Target, the putative Se/S carrier protein-like domain-containing protein from Syntrophomonas (possibly a single domain of it): MSNELLRSNNYALLTFASTSHALKAEKLLKSRQADFLVIPTLREISTSCGLSIKIAPANLLDYYNYLSGNKVLIEGTYQVAKEGKKNRVEQIQV

Starting nanobody, numbered sequentially along the chain: QVQLQESGGGLVQAGGSLRVSCAASGRILFIYVMAWFRQAPGKEREFLAAMDAGGTTNYGDSVRGRFTISRDYAKNSVDLQLDGLRPEDTAVYYCAALVAYVKGKKRTTKIYWGQGTQVTVSS

A model of the two together, with the target as the first chain:
């Protein structure tokens, strides 16, 4: 599952208000054995924290609900499609 | 803009089955994911199932094997078949969706929530 997510051209990305919130999100997702990757925040995204969480779109609503319910401050949520050498990034309104 | 409307809730005896449905309406360009959650009084909202546009599904641990999600892409709807119901399945069942739509002349993607449908399972 992590290998498929690593290679995915279509994914969701969560950004965080701080490094502390990104690390809290990582810990919470690990604790439920979620399928995610921590990656540097894409250059196309203006952010307060350089760490982001990459997830499959099918898991977005589940993981967003879980993290928000556990008081993680998610700064932004994005749909990303890799098109050749470029990323198409669209912010999701929550 | 976009509305989600759940239906199909009701009262059912333990061991029974029920089908809840959710229809998305409005100016919809694309629905990336449709999902079901539930919330019982005094408990946190619980993820049950999701299906993305490609048909990939995910299930919450508590309902795996008992609940089945299906989508009708042409009708922008999602169903959850609830089998083997128990009194602890009593909750309000909520539909959620990740939807792309047009707001004015701008494309927007947003998470929408329905108002919920009550499922009550008697012992």
């Amino acid at each position: 599952m992590s290998n498929e997510l690593l290679r995915s051209n279509n994914y969701a990305l969560l950004t965080f208000a701080s490094t502390s919130h990104a690390l809290k999100a990582e810990k919470l997702l690990k604790s439920r054995q979620a399928d995610f990757l921590v990656i540097p925040t894409l250059r196309e995204i203006s952010t307060s924290c350089g760490l982001s969480i990459k997830i499959a779109p099918a898991n977005l609503l589940d993981y967003y609900n879980y993290l928000s319910g556990n008081k993680v401050l998610i700064e932004g949520t994005y749909q990303v499609a890799k098109e050749g050498k470029k990323n198409r990034v669209e912010q999701i309104q929550v | 803009q976009v509305q989600l409307q759940e239906s199909g809730g009701g009262l059912v005896q333990a061991g029974g089955s029920l089908r809840v449905s959710c229809a998305a309406s409005g100016r919809i360009l694309f629905i990336y994911v449709m999902a079901w959650f539930r919330q019982a009084p005094g408990k946190e909202r619980e993820f049950l199932a999701a299906m993305d546009a490609g048909g990939t599904t995910n299930y919450g641990d508590s309902v795996r094997g008992r609940f089945t999600i299906s989508r009708d892409y042409a009708k922008n709807s999602v169903d959850l078949q609830l089998d083997g119901l128990r009194p602890e399945d009593t909750a309000v069942y909520y539909c959620a969706a990740l939807v792309a739509y047009v707001k004015g002349k701008k494309r927007t993607t947003k998470i929408y929530w329905g108002q919920g449908t009550q499922v009550t399972v008697s012992s």

All structures and effects on binding described here are computed predictions, not laboratory measurements.

## Mutant 1

T109L, in the binder's CDR3, is predicted to be helpful and becomes the template. The threonine hydrogen-bonds to target E90. Leucine gives up that bonding but lies against target E90 and I92 and keeps the backbone hydrogen bond to target Q93. Nonpolar contact seems to be worth more here, even though binder L98 loses target L60 and binder R107 comes near the like-charged target R88.

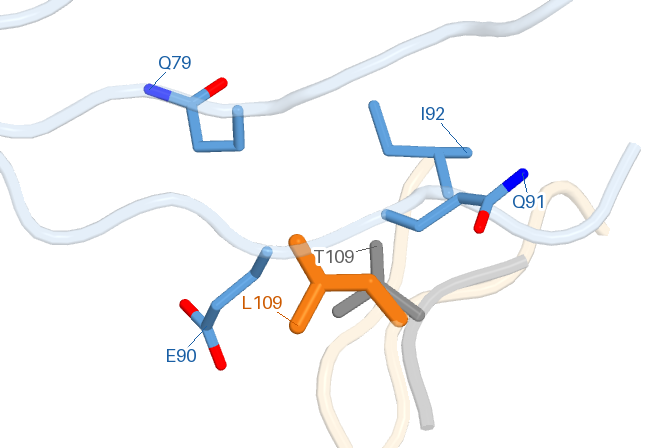
T109L, with the old side chain in gray, the new one in orange and target Q79, E90, Q91 and I92 in blue. Only one of the repeated predictions is pictured each time, with dashes for its possible hydrogen bonds; the text counts only contacts that most of the models share.

## Mutant 2

Y32R, L98F and K110N together rank far lower than the template. The original residues touch target Q79, I92 and Q93, respectively. The mutant cannot be placed reliably on the target, so there are no new contacts to show whether the added charge, the bulkier ring or the shorter side chain is responsible.

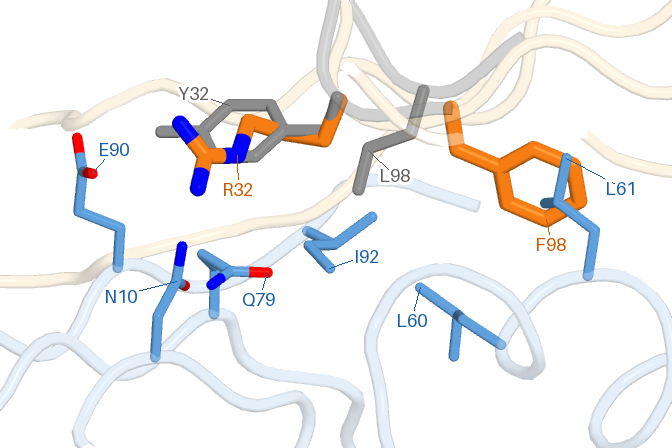
L98F and Y32R laid onto the template's pose, near target L60, L61, Q79 and I92.

## Mutant 3

With Y32L, N58K and I111V, the design ranks higher, and all three enter the template. In CDR1, leucine maintains the tyrosine's contact with target Q79. In CDR2, lysine trades a hydrogen bond to target N59 for packing against target A58 and N59. In CDR3, the shorter valine loses target I92 but retains target L61, V94 and the backbone bond to Q93. These modest shifts do not single out a source of the gain.

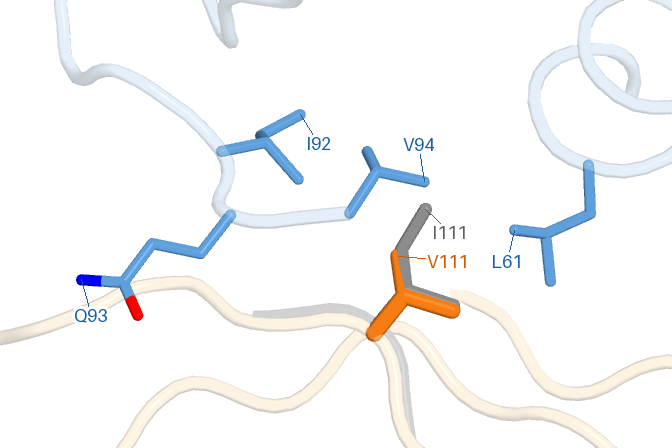
I111V beside target L61, I92, Q93 and V94.

## Mutant 4

T108I is predicted to be harmless but brings no gain, so the template keeps threonine. Either side chain only grazes target Q93, which probably leaves the extra hydrophobic surface of isoleucine with little to cover.

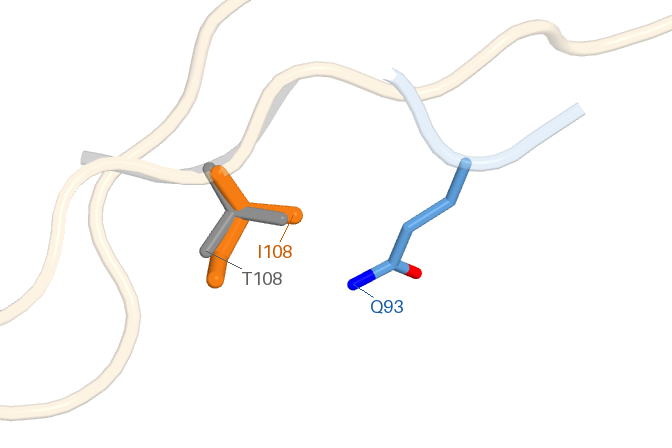
T108I beside target Q93.

## Mutant 5

The combination of A35I, K58Q and L109Y is predicted to be very harmful. Binder I35 still meets target L61, and Y109 retains the leucine's contacts with target Q79, E90 and I92. Binder Q58, however, loses target A58 and hardly reaches N59. Binder D52 also leaves target A58, and R107 loses its salt bridge to target E90. The larger side chains at 35 and 109 may shift how the binder sits, though their effects cannot be separated from that of K58Q.

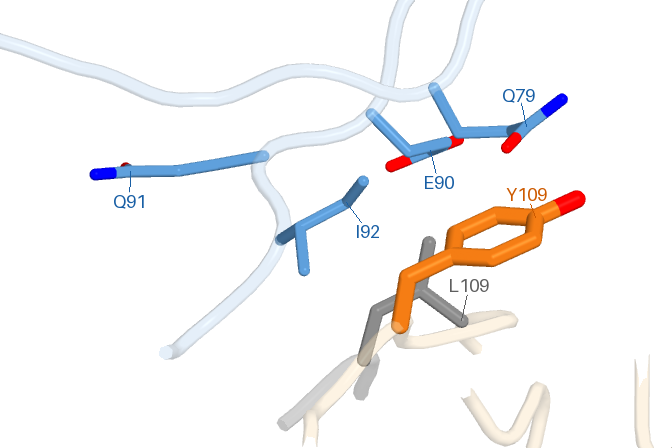
L109Y with target Q79, E90, Q91 and I92.

## Mutant 6

A mutant carrying V33I, K58Q and R107Y ranks lower. In CDR1, isoleucine adds target L61 to the valine's contact with target P57. Against that, glutamine only skims target A58 and N59, and binder L32 loses target Q79. Tyrosine rests on target E90 but, being neutral, cannot replace the arginine's salt bridge, which may be part of the cost.

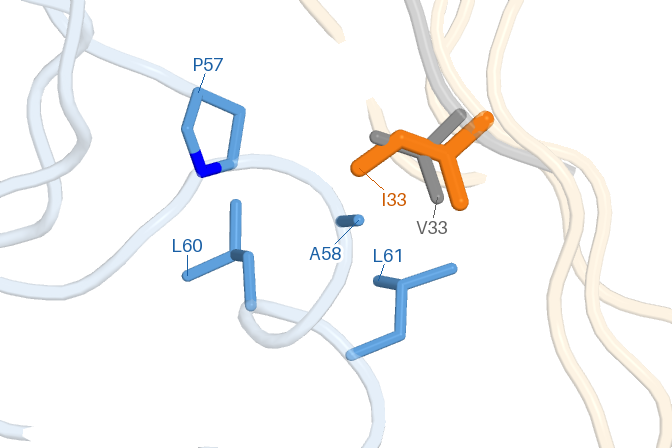
V33I near target P57, A58, L60 and L61.

## Mutant 7

V33A, K58D, A96V and L98F are jointly predicted to be very harmful. In the template, V33 touches target P57, K58 lies on target A58 and N59, A96 grazes target L61, and L98 meets target I92. No dependable complex emerges for the mutant. Aspartate could be repelled by nearby target D62, and the larger CDR3 residues could crowd the interface, but both ideas are conjecture.

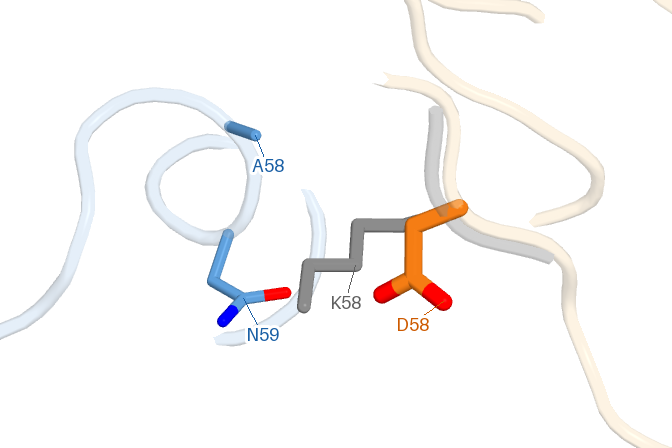
K58D laid onto the template's pose, beside target A58 and N59.

## Mutant 8

V99I ranks level with the template and is not carried forward. Neither residue makes a lasting contact with the target from this CDR3 position, so an extra carbon appears to matter little.

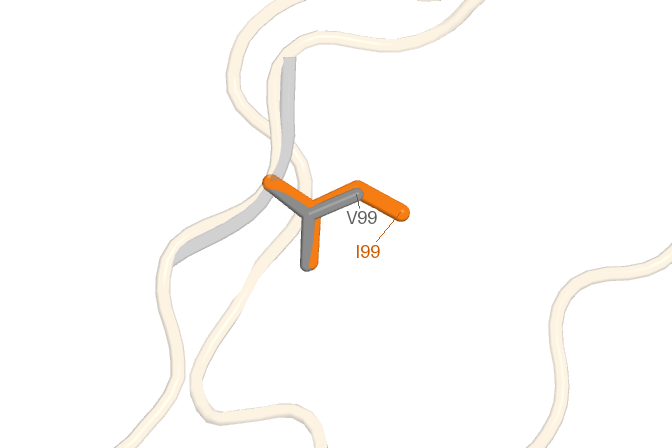
V99I, with no target residue close enough to draw.

## Mutant 9

F30R, in CDR1, is predicted to be harmless, and the template stays as it is. Neither the aromatic ring nor the charged arginine holds a steady contact with the target here. Elsewhere, binder R107 gains packing against target E90 while L32 loses target Q79, with no evident net effect.

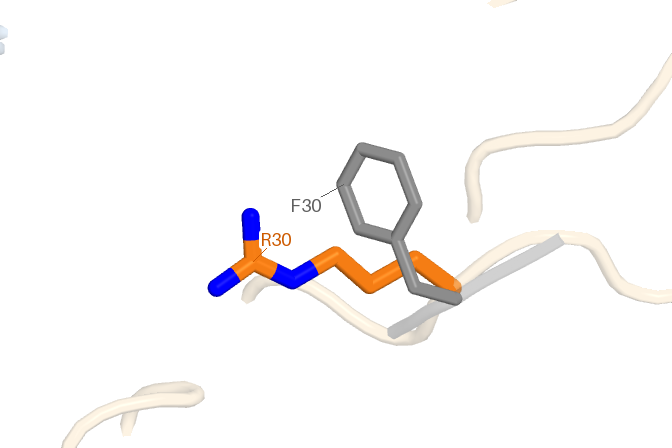
F30R, with no target residue near enough to be shown.

## Mutant 10

Combining V33M, A35L, L109T and V111Q gives a design that ranks far lower. The replaced residues supply much of the nonpolar contact with target P57, L61, I92 and V94, and the mutant has no trustworthy binding pose. L109T undoes an earlier gain, and V111Q brings a polar amide to a hydrophobic patch. Either could contribute, as could the added bulk in CDR1.

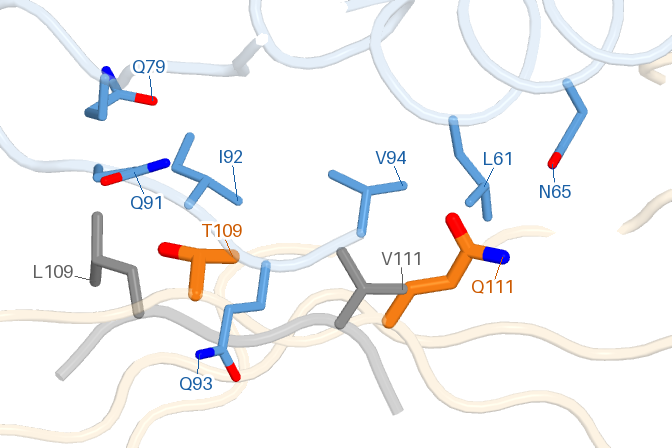
L109T and V111Q with target L61, Q79, I92, Q93 and V94.

## Mutant 11

L98R, R107G, T108M and V111Q, all in CDR3, are predicted to be very harmful as a set. The template uses L98 against target I92, V111 against target L61 and V94, and R107 in a salt bridge to target E90, while T108 is peripheral. The mutant's placement is too uncertain to read contacts from. Making hydrophobic positions polar while removing the charge at 107 is a plausible cause.

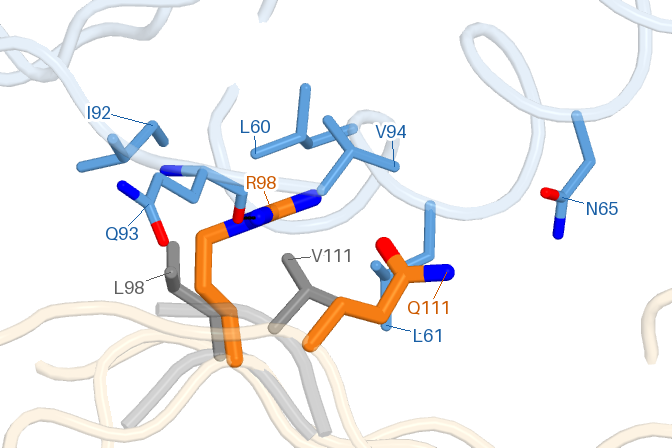
V111Q and L98R with target L60, L61, I92 and V94.

## Mutant 12

With L98M, R107K, T108S and L109E, the binder ranks far lower. Methionine keeps target I92 and adds target L60, but K107 and S108 make no stable contact, so the salt bridge to target E90 disappears despite the conserved charge. Binder E109 retains target I92 and the backbone bond to Q93 but loses Q79 and E90. Repulsion between the new glutamate and target E90 may contribute.

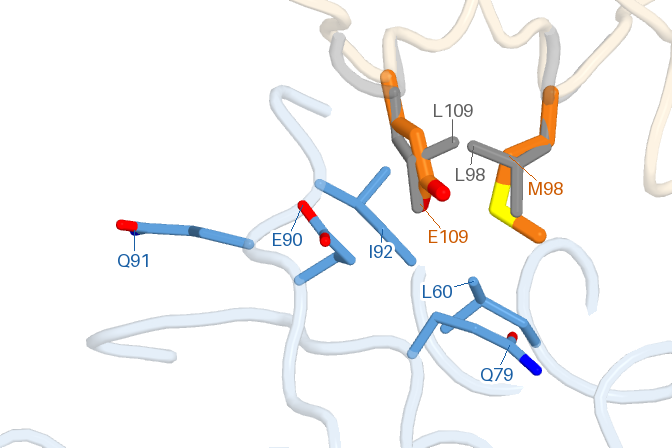
L109E and L98M near target L60, Q79, E90 and I92.

## Mutant 13

L32Y, G54D, T108V and V111I are together predicted to be harmless, and none is kept. Tyrosine meets target Q79 as leucine does, and binder position 54 stays out of contact. Binder V108 settles against target Q93, and I111 regains target I92. The added contacts bring no advantage, and positions 32 and 111 appear to accept their starting residues about as well as their replacements.

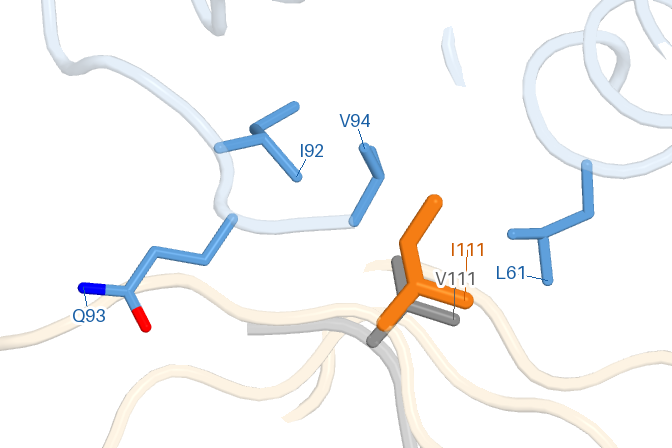
V111I with target L61, I92, Q93 and V94.

## Mutant 14

L109R alone is predicted to be harmful. Arginine preserves the leucine's contacts with target Q79, E90 and I92 and the backbone bond to Q93, and even adds a salt bridge to E90. The contacts alone therefore do not explain the drop. Partly burying a charged group beside target I92, with binder R107 already pairing with target E90, may cost more than the bridge returns.

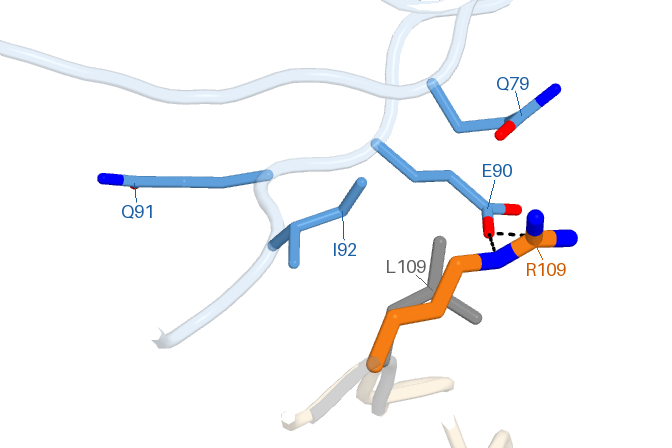
L109R beside target Q79, E90, Q91 and I92.

## Mutant 15

The set V33L, A50L, K110H and V111A ranks far lower. Binder L33 moves from target P57 to L61, L50 presses on target A58, and H110 adds a hydrogen bond to the backbone of target Q93. Alanine at 111 keeps target V94 and its backbone bond but no longer reaches target L61. Binder A35 loses that leucine too, and L32 and D52 lose their partners. Poorer coverage of target L61 may outweigh the new polar contacts.

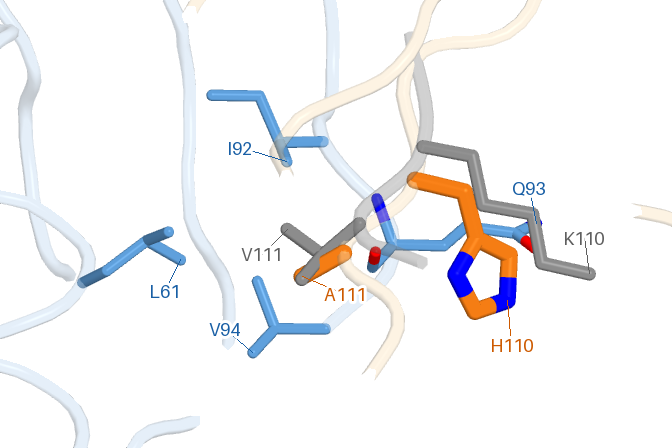
V111A and K110H with target L61, I92, Q93 and V94.

## Mutant 16

V33L, A96L, T108I and K110Q are predicted to be harmful in combination. Leucine at 33 exchanges target P57 for target A58 and L61. Little else changes: L96 still only brushes target L61, I108 brushes target Q93, and Q110 keeps the lysine's contact with that glutamine. Since T108I is neutral alone, the other mutations are likelier causes, though the contacts do not say which.

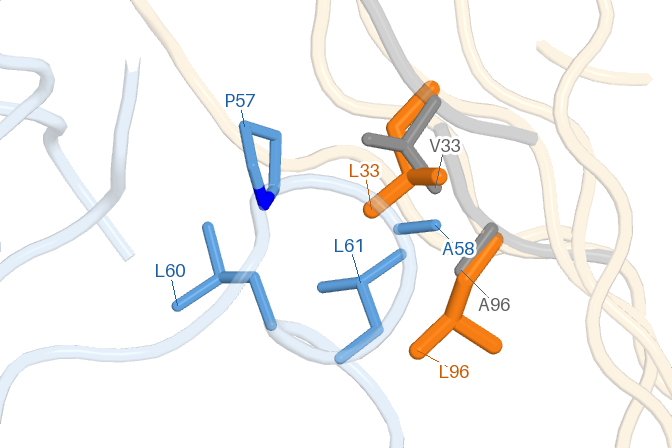
V33L and A96L near target P57, A58, L60 and L61.

## Mutant 17

Introducing A53S, K58N and L109P makes the design rank lower. Binder position 53 remains off the interface, while N58 forms hydrogen bonds to target N59 and D62. Proline keeps target E90, I92 and the backbone bond to Q93, but both it and binder L32 lose target Q79. Its short, rigid ring may fit this site less well than leucine.

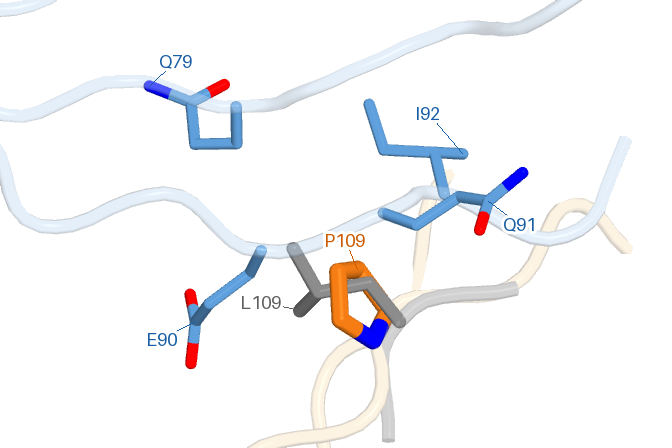
L109P with target Q79, E90, Q91 and I92.

## Mutant 19's predecessor

A50I, D52S, L109F and V111R together rank far lower. In the template, A50 and D52 lie by target A58, while L109 and V111 cover target I92, L61 and V94. The mutant finds no convincing position on the target. A long, charged arginine seems poorly suited to the hydrophobic site at 111, but its effect is not isolated.

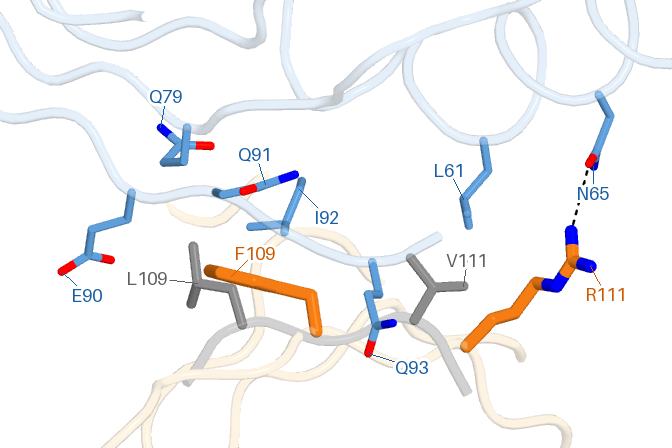
L109F and V111R with target L61, Q79, E90, I92 and Q93.

## Mutant 19

F30R, K58N, L98P and V99I are jointly predicted to be helpful, and all four enter the template. Binder R30 forms a salt bridge to target E90, where phenylalanine has no steady contact. Binder N58 stays against target A58 and hydrogen-bonds to target N59 and D62, and binder D52 gains target P57. Proline at 98 only lightly touches target L60, L61 and I92, in place of the leucine's firmer contact with I92, and I99 remains out of contact.

F30R and V99I are each neutral alone, and K58N also occurs in a lower-ranked mutant. Proline may reshape CDR3 in a way that lets R30 reach the target, but the gain can only be assigned to the combination.

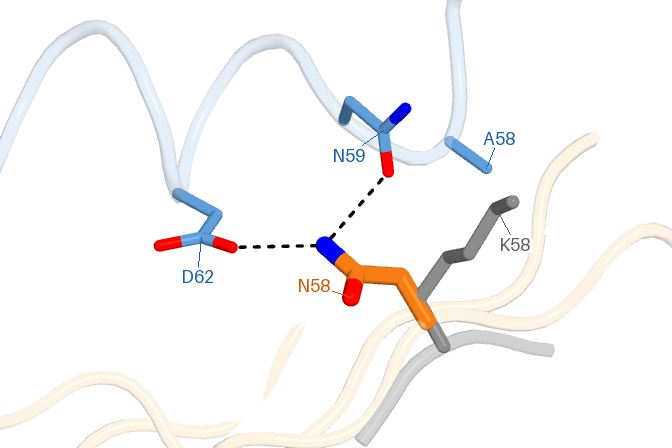
K58N beside target A58, N59 and D62.

## The final design and what the target favors

Mutant 19 is the best design overall and ranks far higher than the starting nanobody. It carries F30R, Y32L, L98P, V99I, T109L and I111V, with position 58 back at its original asparagine.

Final sequence: QVQLQESGGGLVQAGGSLRVSCAASGRILRILVMAWFRQAPGKEREFLAAMDAGGTTNYGDSVRGRFTISRDYAKNSVDLQLDGLRPEDTAVYYCAAPIAYVKGKKRTLKVYWGQGTQVTVSS

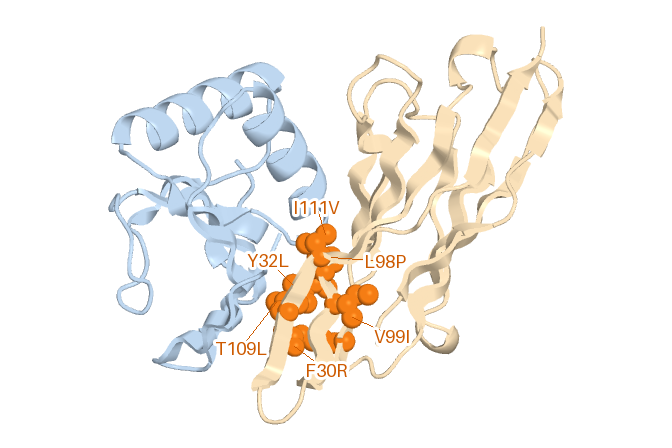
The whole final complex, with the target in pale blue, the binder in pale orange and side chains that differ from the start as orange spheres.

The predictions favor a binder whose CDR3 pairs its backbone with target Q93 through positions 109 and 111, and covers target L61, I92 and V94 with medium-sized aliphatic side chains. Leucine at 109 has the clearest support, outranking both threonine and arginine in single mutations. Valine or isoleucine suits 111. Binder A35 and framework F37 complete the cover of target L61, with R45 hydrogen-bonding to target N65 and F47 lying against target D62, although these framework residues are never varied.

Around this core, the best modelled complex has arginines at 30 and 107 paired with target E90, asparagine at 58 bonding to target N59 and D62, and D52 against target P57 and A58. Leucine or tyrosine at 32 serves for target Q79, proline is accommodated at 98, and positions 99 and 108 tolerate isoleucine.

The predictions argue against a charge at 109 and, less directly, against a polar or very small residue at 111, replacing V33 or R107, enlarging A35, A50 or A96, or placing phenylalanine or arginine at 98. Those latter changes appear only alongside other mutations, so their individual costs are uncertain. Overall, the predictions favor preserving a close nonpolar fit over adding a salt bridge or hydrogen bond at its expense.